# Nanobody substitutions against a TusA family sulfurtransferase

The target is a sulfurtransferase TusA family protein from Candidatus Bathyarchaeota archaeon.

Target sequence: MSSEISSKPHVIDVRGYSCPYPQYFTMRALRTLREDEVLEILLDNLPSLEIVQDYARKHGCKSVSAEKIGDNVWKITIRK

Starting nanobody, numbered sequentially like the target and not by an antibody scheme: QVQLVESGGGLVQAGDSLTLSCAASGRISDDDVLGWFRQHPGKEREFVASIFWDDDIPYYADSVKGRFTISRDDVKNMVYLQMNSLKPEDTAVYYCAALSNSGLFTSRDYYDYWGQGTQVTVSS

The two are predicted to dock like this:
């Protein structure tokens, strides 16, 4: 399955979860991602938007960005 | 190695409740994730819910959140899926699965062990 280049982003949807669960699920997912793999996280909780991004930046991810994709829906994209 | 055996499936009417059980034999590690997947006719297995064995923390697919509850009994090595407010679109074969290596807990490709499946049919 795996090739020299990963082609599949990994997605978790944590909408409807309150603190600290969005960060918790992000931590569990990031522990298993390989270098250069992409994780996308769907959020509807503003405090978690900052917390998840800060967590990813502190744990050696190559890039972290967020975009609003709907009314009260944000997507964080993390590259390990 | 872990062996998984599901039970509790059956035919119910829309709005009914049903509880699925999964008996796990063998050693379950604190790092393991146990979960439920389901397969609609002609479709691939899709994620339903998971529970992290060490923290007893559940995670749910959006389509079942608020209606389904996953739980576990670490003395009996059982995992349960309580399904409330069942809809015809919940009709599927439900599989218990275990992720014993690190991996993404919502991806069926990472789950190492699978049960035989139990049929749930929800009639209107």
């Amino acid at each position: 399955m795996s090739s020299e280049i990963s082609s599949k982003p990994h997605v978790i949807d944590v909408r409807g979860y309150s603190c600290p669960y969005p960060q918790y699920f992000t931590m569990r997912a990031l522990r298993t991602l390989r270098e250069d793999e992409v994780l996308e996280i769907l959020l509807d909780n503003l405090p978690s938007l900052e917390i998840v991004q800060d967590y990813a930046r502190k744990h050696g991810c190559k890039s972290v960005s967020a975009e609003k994709i709907g009314d009260n829906v944000w997507k964080i994209t993390i590259r390990k | 190695q872990v062996q998984l055996v599901e039970s509790g499936g059956g035919l119910v009417q829309a709005g009914d409740s049903l509880t699925l059980s999964c008996a796990a034999s063998g050693r379950i590690s604190d790092d393991d994730v146990l979960g439920w997947f389901r397969q609609h006719p002609g479709k691939e297995r899709e994620f339903v819910a998971s529970i992290f064995w060490d923290d007893d923390i559940p995670y749910y697919a959006d389509s079942v959140k608020g209606r389904f509850t996953i739980s576990r009994d670490d003395v009996k090595n059982m995992v349960y899926l309580q399904m409330n407010s069942l809809k015809p679109e919940d009709t599927a074969v439900y599989y218990c699965a275990a992720l014993s290596n690190s991996g993404l807990f919502t991806s069926r490709d990472y789950y190492d062990y699978w049960g035989q499946g139990t049929q749930v049919t929800v009639s209107s």

All structures and binding outcomes described here are computed predictions, not measurements.

## CDR2 and CDR3 around the central contacts

The first variant carries Y59L in the binder's CDR2, and its predicted effect against the starting baseline is negative. Tyrosine here hydrogen bonds to the backbone of target D13 and packs against D13, Y17 and F25. Leucine has neither the hydroxyl nor the flat ring, and the variant cannot be placed on the target with confidence.

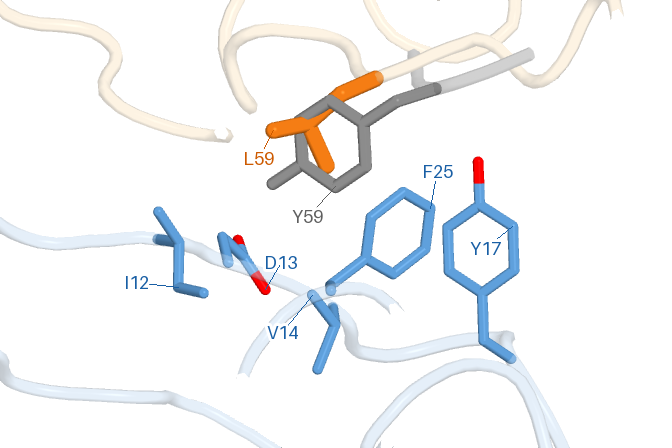
Y59L is shown near target D13, Y17 and F25, with the old side chain in gray, the new one in orange and target residues in blue. Throughout, dashed lines are the polar contacts of just the one model drawn; the description keeps to bonds found in a majority of the models.

Y59R, at the same position, has a strongly negative predicted effect. Arginine could in principle pair with the target's D13, but no reliable binding mode emerges. A flexible, charged side chain seems a poor replacement for a ring lying against target Y17 and F25.

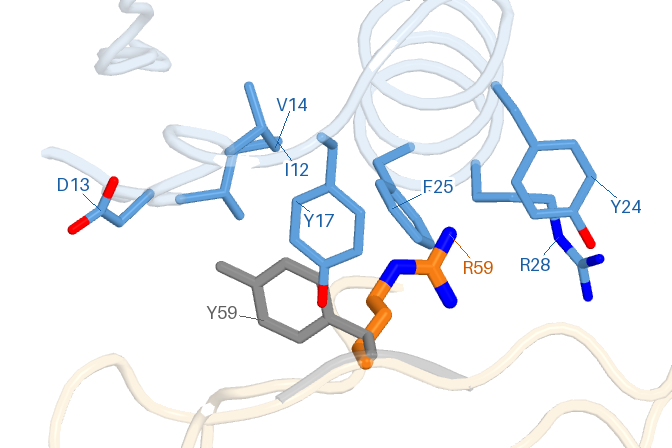
Y59R is laid onto the earlier design's pose, near target D13, Y17, F25 and R28.

In CDR3, G103K is negative in the prediction. The glycine only grazes target T32, yet with lysine the placement of the binder becomes uncertain. The loop may need glycine's backbone freedom, or may lack room for a side chain.

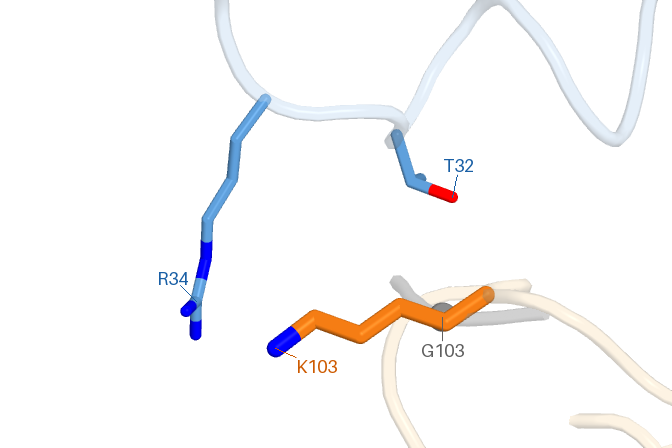
G103K is shown with target T32 and R34.

For D54N in CDR2, the predicted effect is neutral, and the baseline stays. The aspartate's salt bridge with target R28 disappears, and asparagine finds no lasting contact. Meanwhile the backbone of binder D31, in CDR1, gains a hydrogen bond to R28, which may offset the loss.

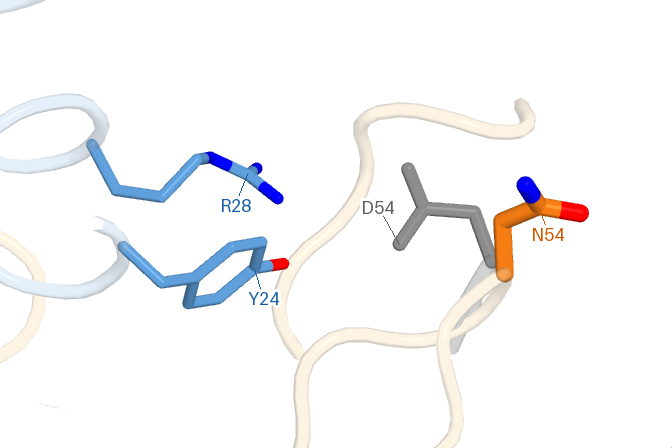
D54N is shown with target Y24 and R28.

The CDR3 substitution D109I has a large negative predicted effect. The aspartate has no persistent contact with the target, so lost contacts cannot explain why the isoleucine variant lacks a dependable pose. A role in shaping the loop is one possibility.

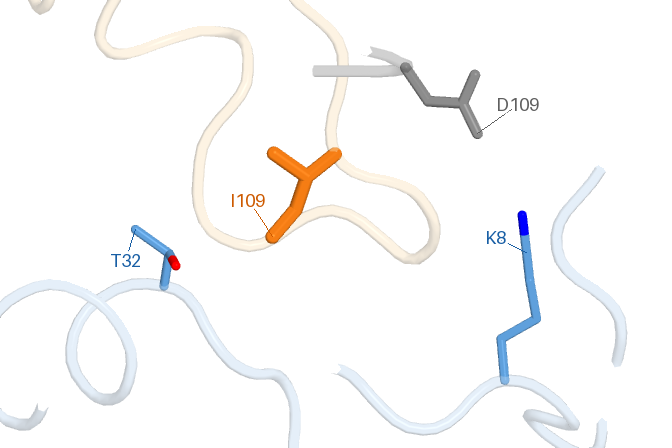
D109I is laid onto the earlier design's pose, with target K8 and T32.

Back in CDR2, Y59M gives a negative predicted effect. Methionine is hydrophobic and adaptable, but it cannot reproduce tyrosine's hydrogen bond to target D13, and the pose is again unresolved. Together, the leucine, arginine and methionine variants suggest a need for the ring, the hydroxyl or both.

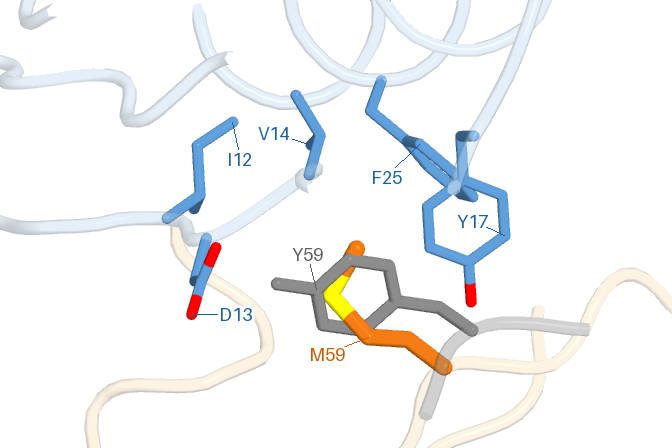
Y59M is shown with target D13, Y17 and F25.

## CDR3 residues 102 to 105

The predicted effect of F105M is strongly negative. The binder's phenylalanine packs against target F25, whereas the methionine variant has no trustworthy pose. Hydrophobicity alone appears insufficient here, perhaps because a flexible chain supports the contact less well than a rigid ring.

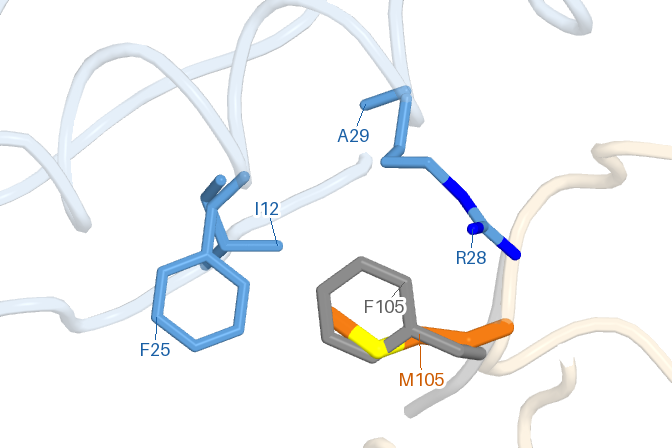
F105M is shown with target I12, F25, R28 and A29.

With F105W, the predicted effect is positive. Tryptophan keeps the contact with target F25 and extends to I12, R28 and A29, although binder Y59 stops packing against target Y17 in this model. The larger ring probably covers more of the largely nonpolar surface where the target's helix meets its strand. This variant becomes the baseline.

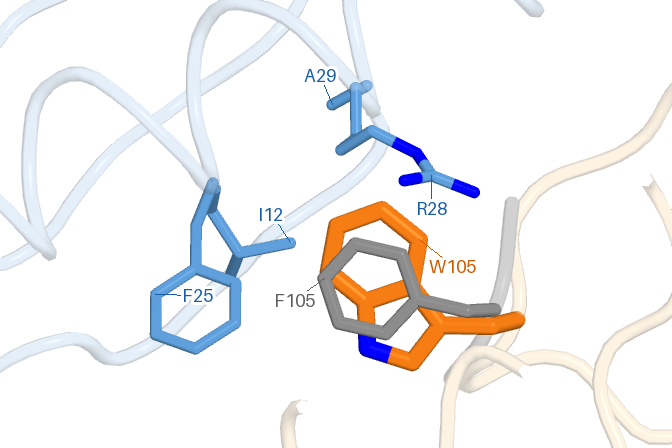
F105W is shown with target I12, F25, R28 and A29.

Adding S102R has a positive predicted effect. Serine only brushes target R31 and T32, while arginine packs against T32 and hydrogen bonds to its backbone. Binder D31 also gains a backbone hydrogen bond to target R28. These additions appear to outweigh the arginine's proximity to the like charge of target K80, and R102 joins W105 in the baseline.

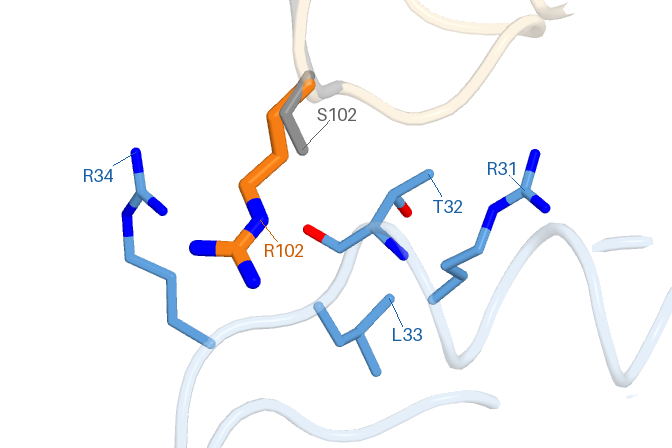
S102R is shown with target R31, T32, L33 and R34.

Next door, G103H is strongly negative in its predicted effect. Histidine makes no more contact with target T32 than glycine does. Binder R102 stops packing against T32, L104 loses target I12, and D31 loses its hydrogen bond to target R28. Binder K65 gains a salt bridge and a hydrogen bond with target D13, but these apparently do not make up for the disturbance around CDR3.

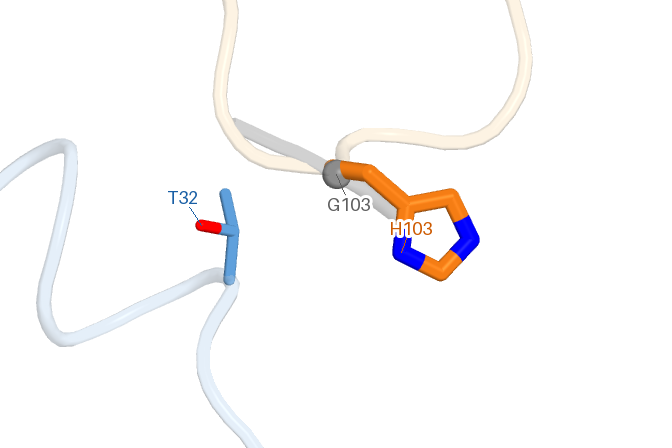
G103H is shown with target T32.

W105M produces a large negative predicted effect. Tryptophan's packing against target I12, F25, R28 and A29 gives way to an uncertain pose. Methionine has now fared poorly against both phenylalanine and tryptophan, which supports a preference for an aromatic side chain.

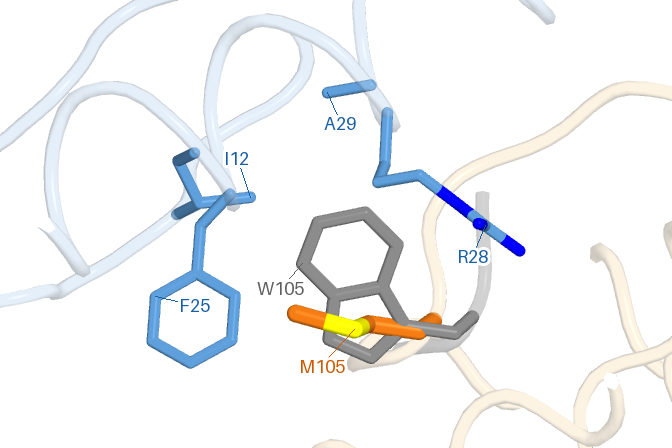
W105M is shown with target I12, F25, R28 and A29.

For G103Y, the predicted effect is strongly negative. The ring only skims target T32, while binder R102 loses its packing there and binder D31 loses its hydrogen bond to target R28. Lysine, histidine and tyrosine differ in chemistry, so their shared outcome points to added bulk or lost backbone flexibility.

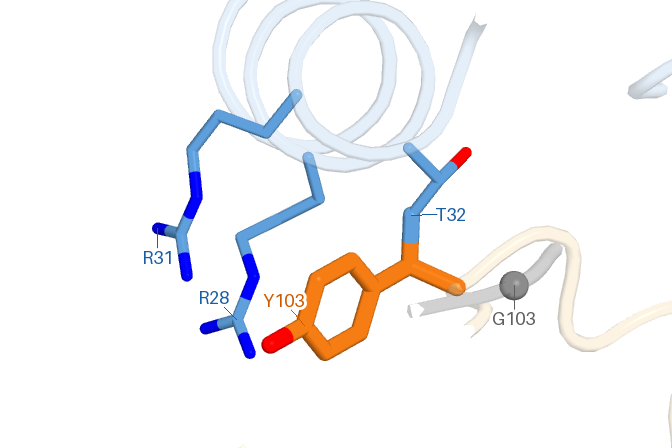
G103Y is shown with target R28, R31 and T32.

L104I has a positive predicted effect. Isoleucine packs against target H10, I12 and A29 just as leucine does, and the changes appear in its neighbors. Binder R102 trades packing on target T32 for packing on R34 and a salt bridge with E37, and the G103 backbone gains a hydrogen bond to T32. Branching closer to the backbone may settle the loop in a better position. The baseline now carries R102, I104 and W105.

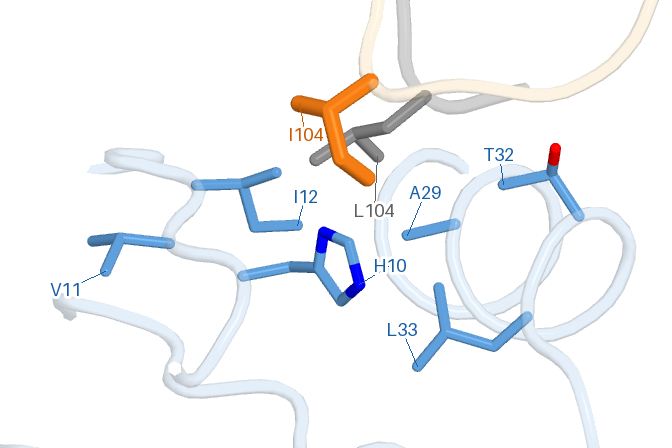
L104I is shown with target H10, I12, A29 and T32.

On this baseline, the reversion R102S has a strongly negative predicted effect. Arginine bonds to the backbone of target T32, pairs with E37 and packs against R34 despite their like charges; serine only packs against T32. Farther away, binder Y59 and Y60 lose their contacts with target Y17. Arginine's reach and charge seem to help hold the whole binder in place.

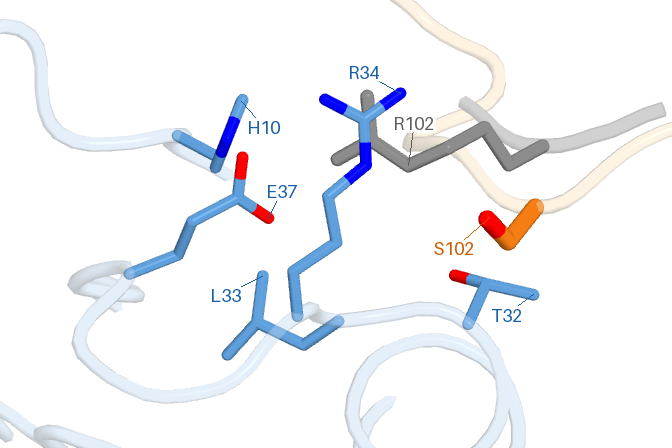
R102S is shown with target T32, R34 and E37.

## CDR2 and the rim of the interface

In CDR2, P58V has a large negative predicted effect. Proline has only glancing contact with target Y17 and F25, and valine retains just that with F25. Binder D31 also loses its hydrogen bond to target R28. Proline's direct contacts explain little, but its constrained backbone may position the neighboring binder residues I57 and Y59.

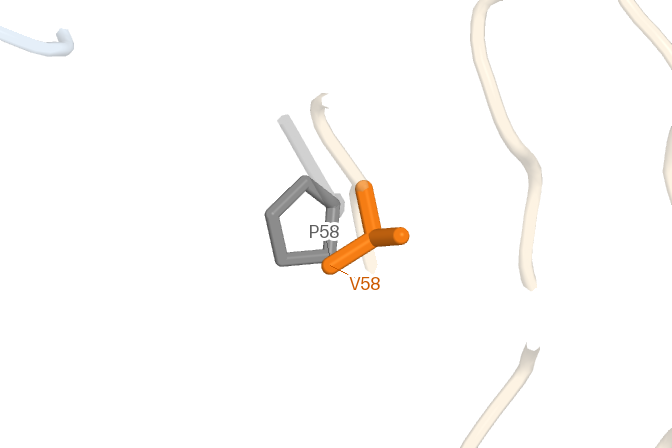
P58V is shown with no target residue close enough to be drawn.

D54E is neutral in the prediction and is not carried forward. The longer glutamate fails to keep aspartate's salt bridge with target R28, and binder D55 loses its own bridge to R28 as well. Taken with D54N, this suggests that the charge pairing at position 54 contributes little.

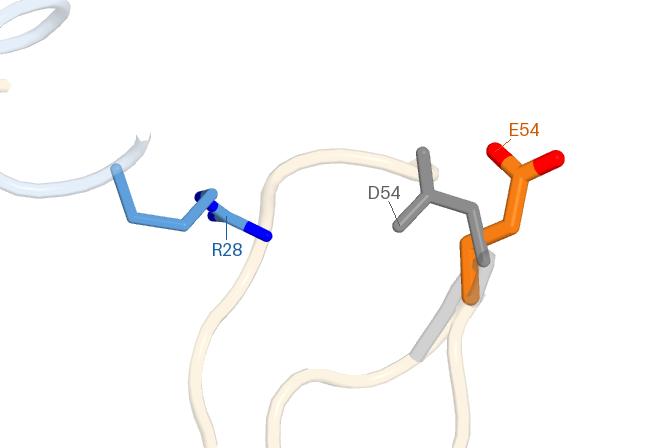
D54E is shown with target R28.

The predicted effect of I57K is strongly negative. The binder's isoleucine packs against target Y21, Y24 and F25; lysine keeps the tyrosines but loses F25, and binder D31 loses its hydrogen bond to target R28. This aromatic patch likely suits a compact, nonpolar side chain better than a long, charged one.

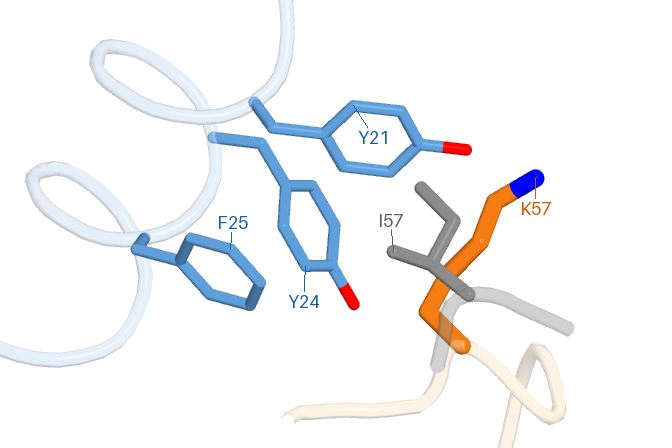
I57K is shown with target Y21, Y24 and F25.

N101S in CDR3 has a neutral predicted effect, leaving the baseline unchanged. Asparagine makes only marginal contact with target T32, and serine has no stable contact at all. Little seems to depend on which of these small polar residues sits at the rim.

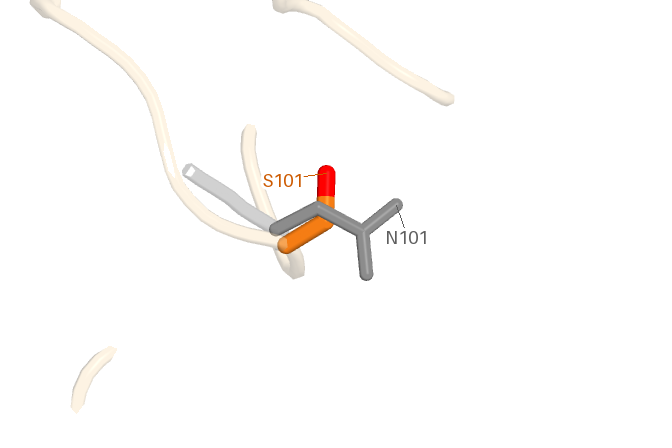
N101S is shown with no target residue close enough to be drawn.

With P58M in CDR2, the predicted effect is negative. Methionine grazes target Y17 and F25 as proline does, but binder D31 loses its backbone hydrogen bond to target R28 and its salt bridge with target R31. As with valine, the cost appears indirect, consistent with proline holding the loop's shape.

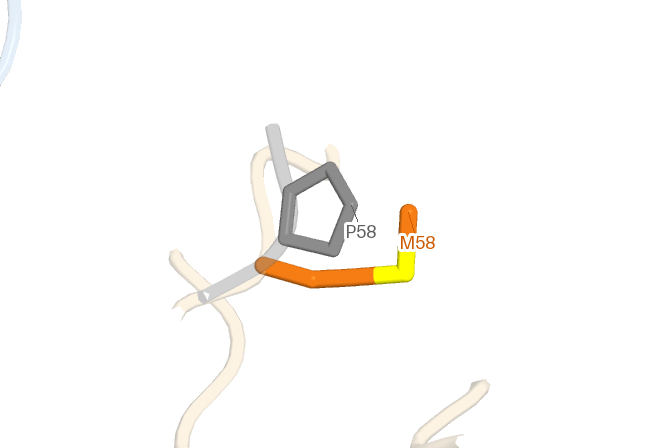
P58M is shown with no target residue close enough to be drawn.

## The whole interface

The best design overall combines S102R, L104I and F105W. Its predicted effect relative to the starting nanobody is strongly positive, and its interface is modelled with moderate confidence.

Best design: QVQLVESGGGLVQAGDSLTLSCAASGRISDDDVLGWFRQHPGKEREFVASIFWDDDIPYYADSVKGRFTISRDDVKNMVYLQMNSLKPEDTAVYYCAALSNRGIWTSRDYYDYWGQGTQVTVSS

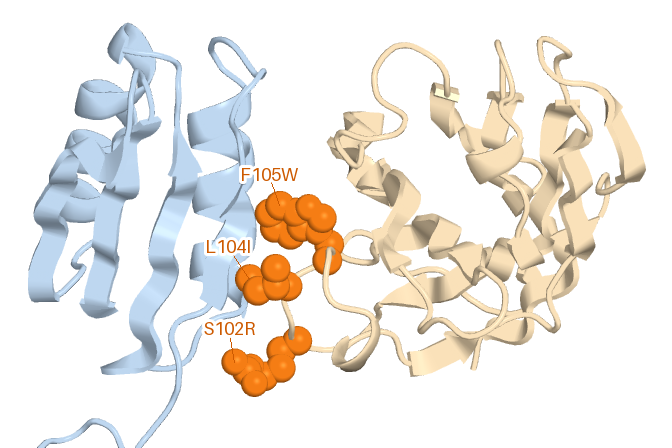
The final complex shows the target in pale blue, the binder in pale orange and the side chains that differ from the start as orange spheres.

## What this target wants from a binder

The predictions favor broad coverage of the target's helical face around F25. From CDR2, this means a nonpolar I57 against target Y21, Y24 and F25, and a Y59 that both packs and hydrogen bonds to the backbone of target D13. Binder F52, D55, Y60 and K65 also make contacts, but their importance is untested.

In CDR3, the predictions favor a large aromatic at 105, with tryptophan spanning target I12, F25, R28 and A29. Isoleucine is preferred to leucine at 104, against target H10, I12 and A29. At 102, arginine supplies the reach and charge to engage the target's T32 backbone and E37.

The predictions also favor keeping binder P58, G103 and D109, whose side chains offer little direct contact but which may shape the loops. Positions 54 and 101 tolerate the conservative substitutions tried, without gain. The changes to avoid are bulk at 103, lysine at 57, isoleucine at 109, loss of proline at 58 or arginine at 102, and nonaromatic side chains at 59 or 105.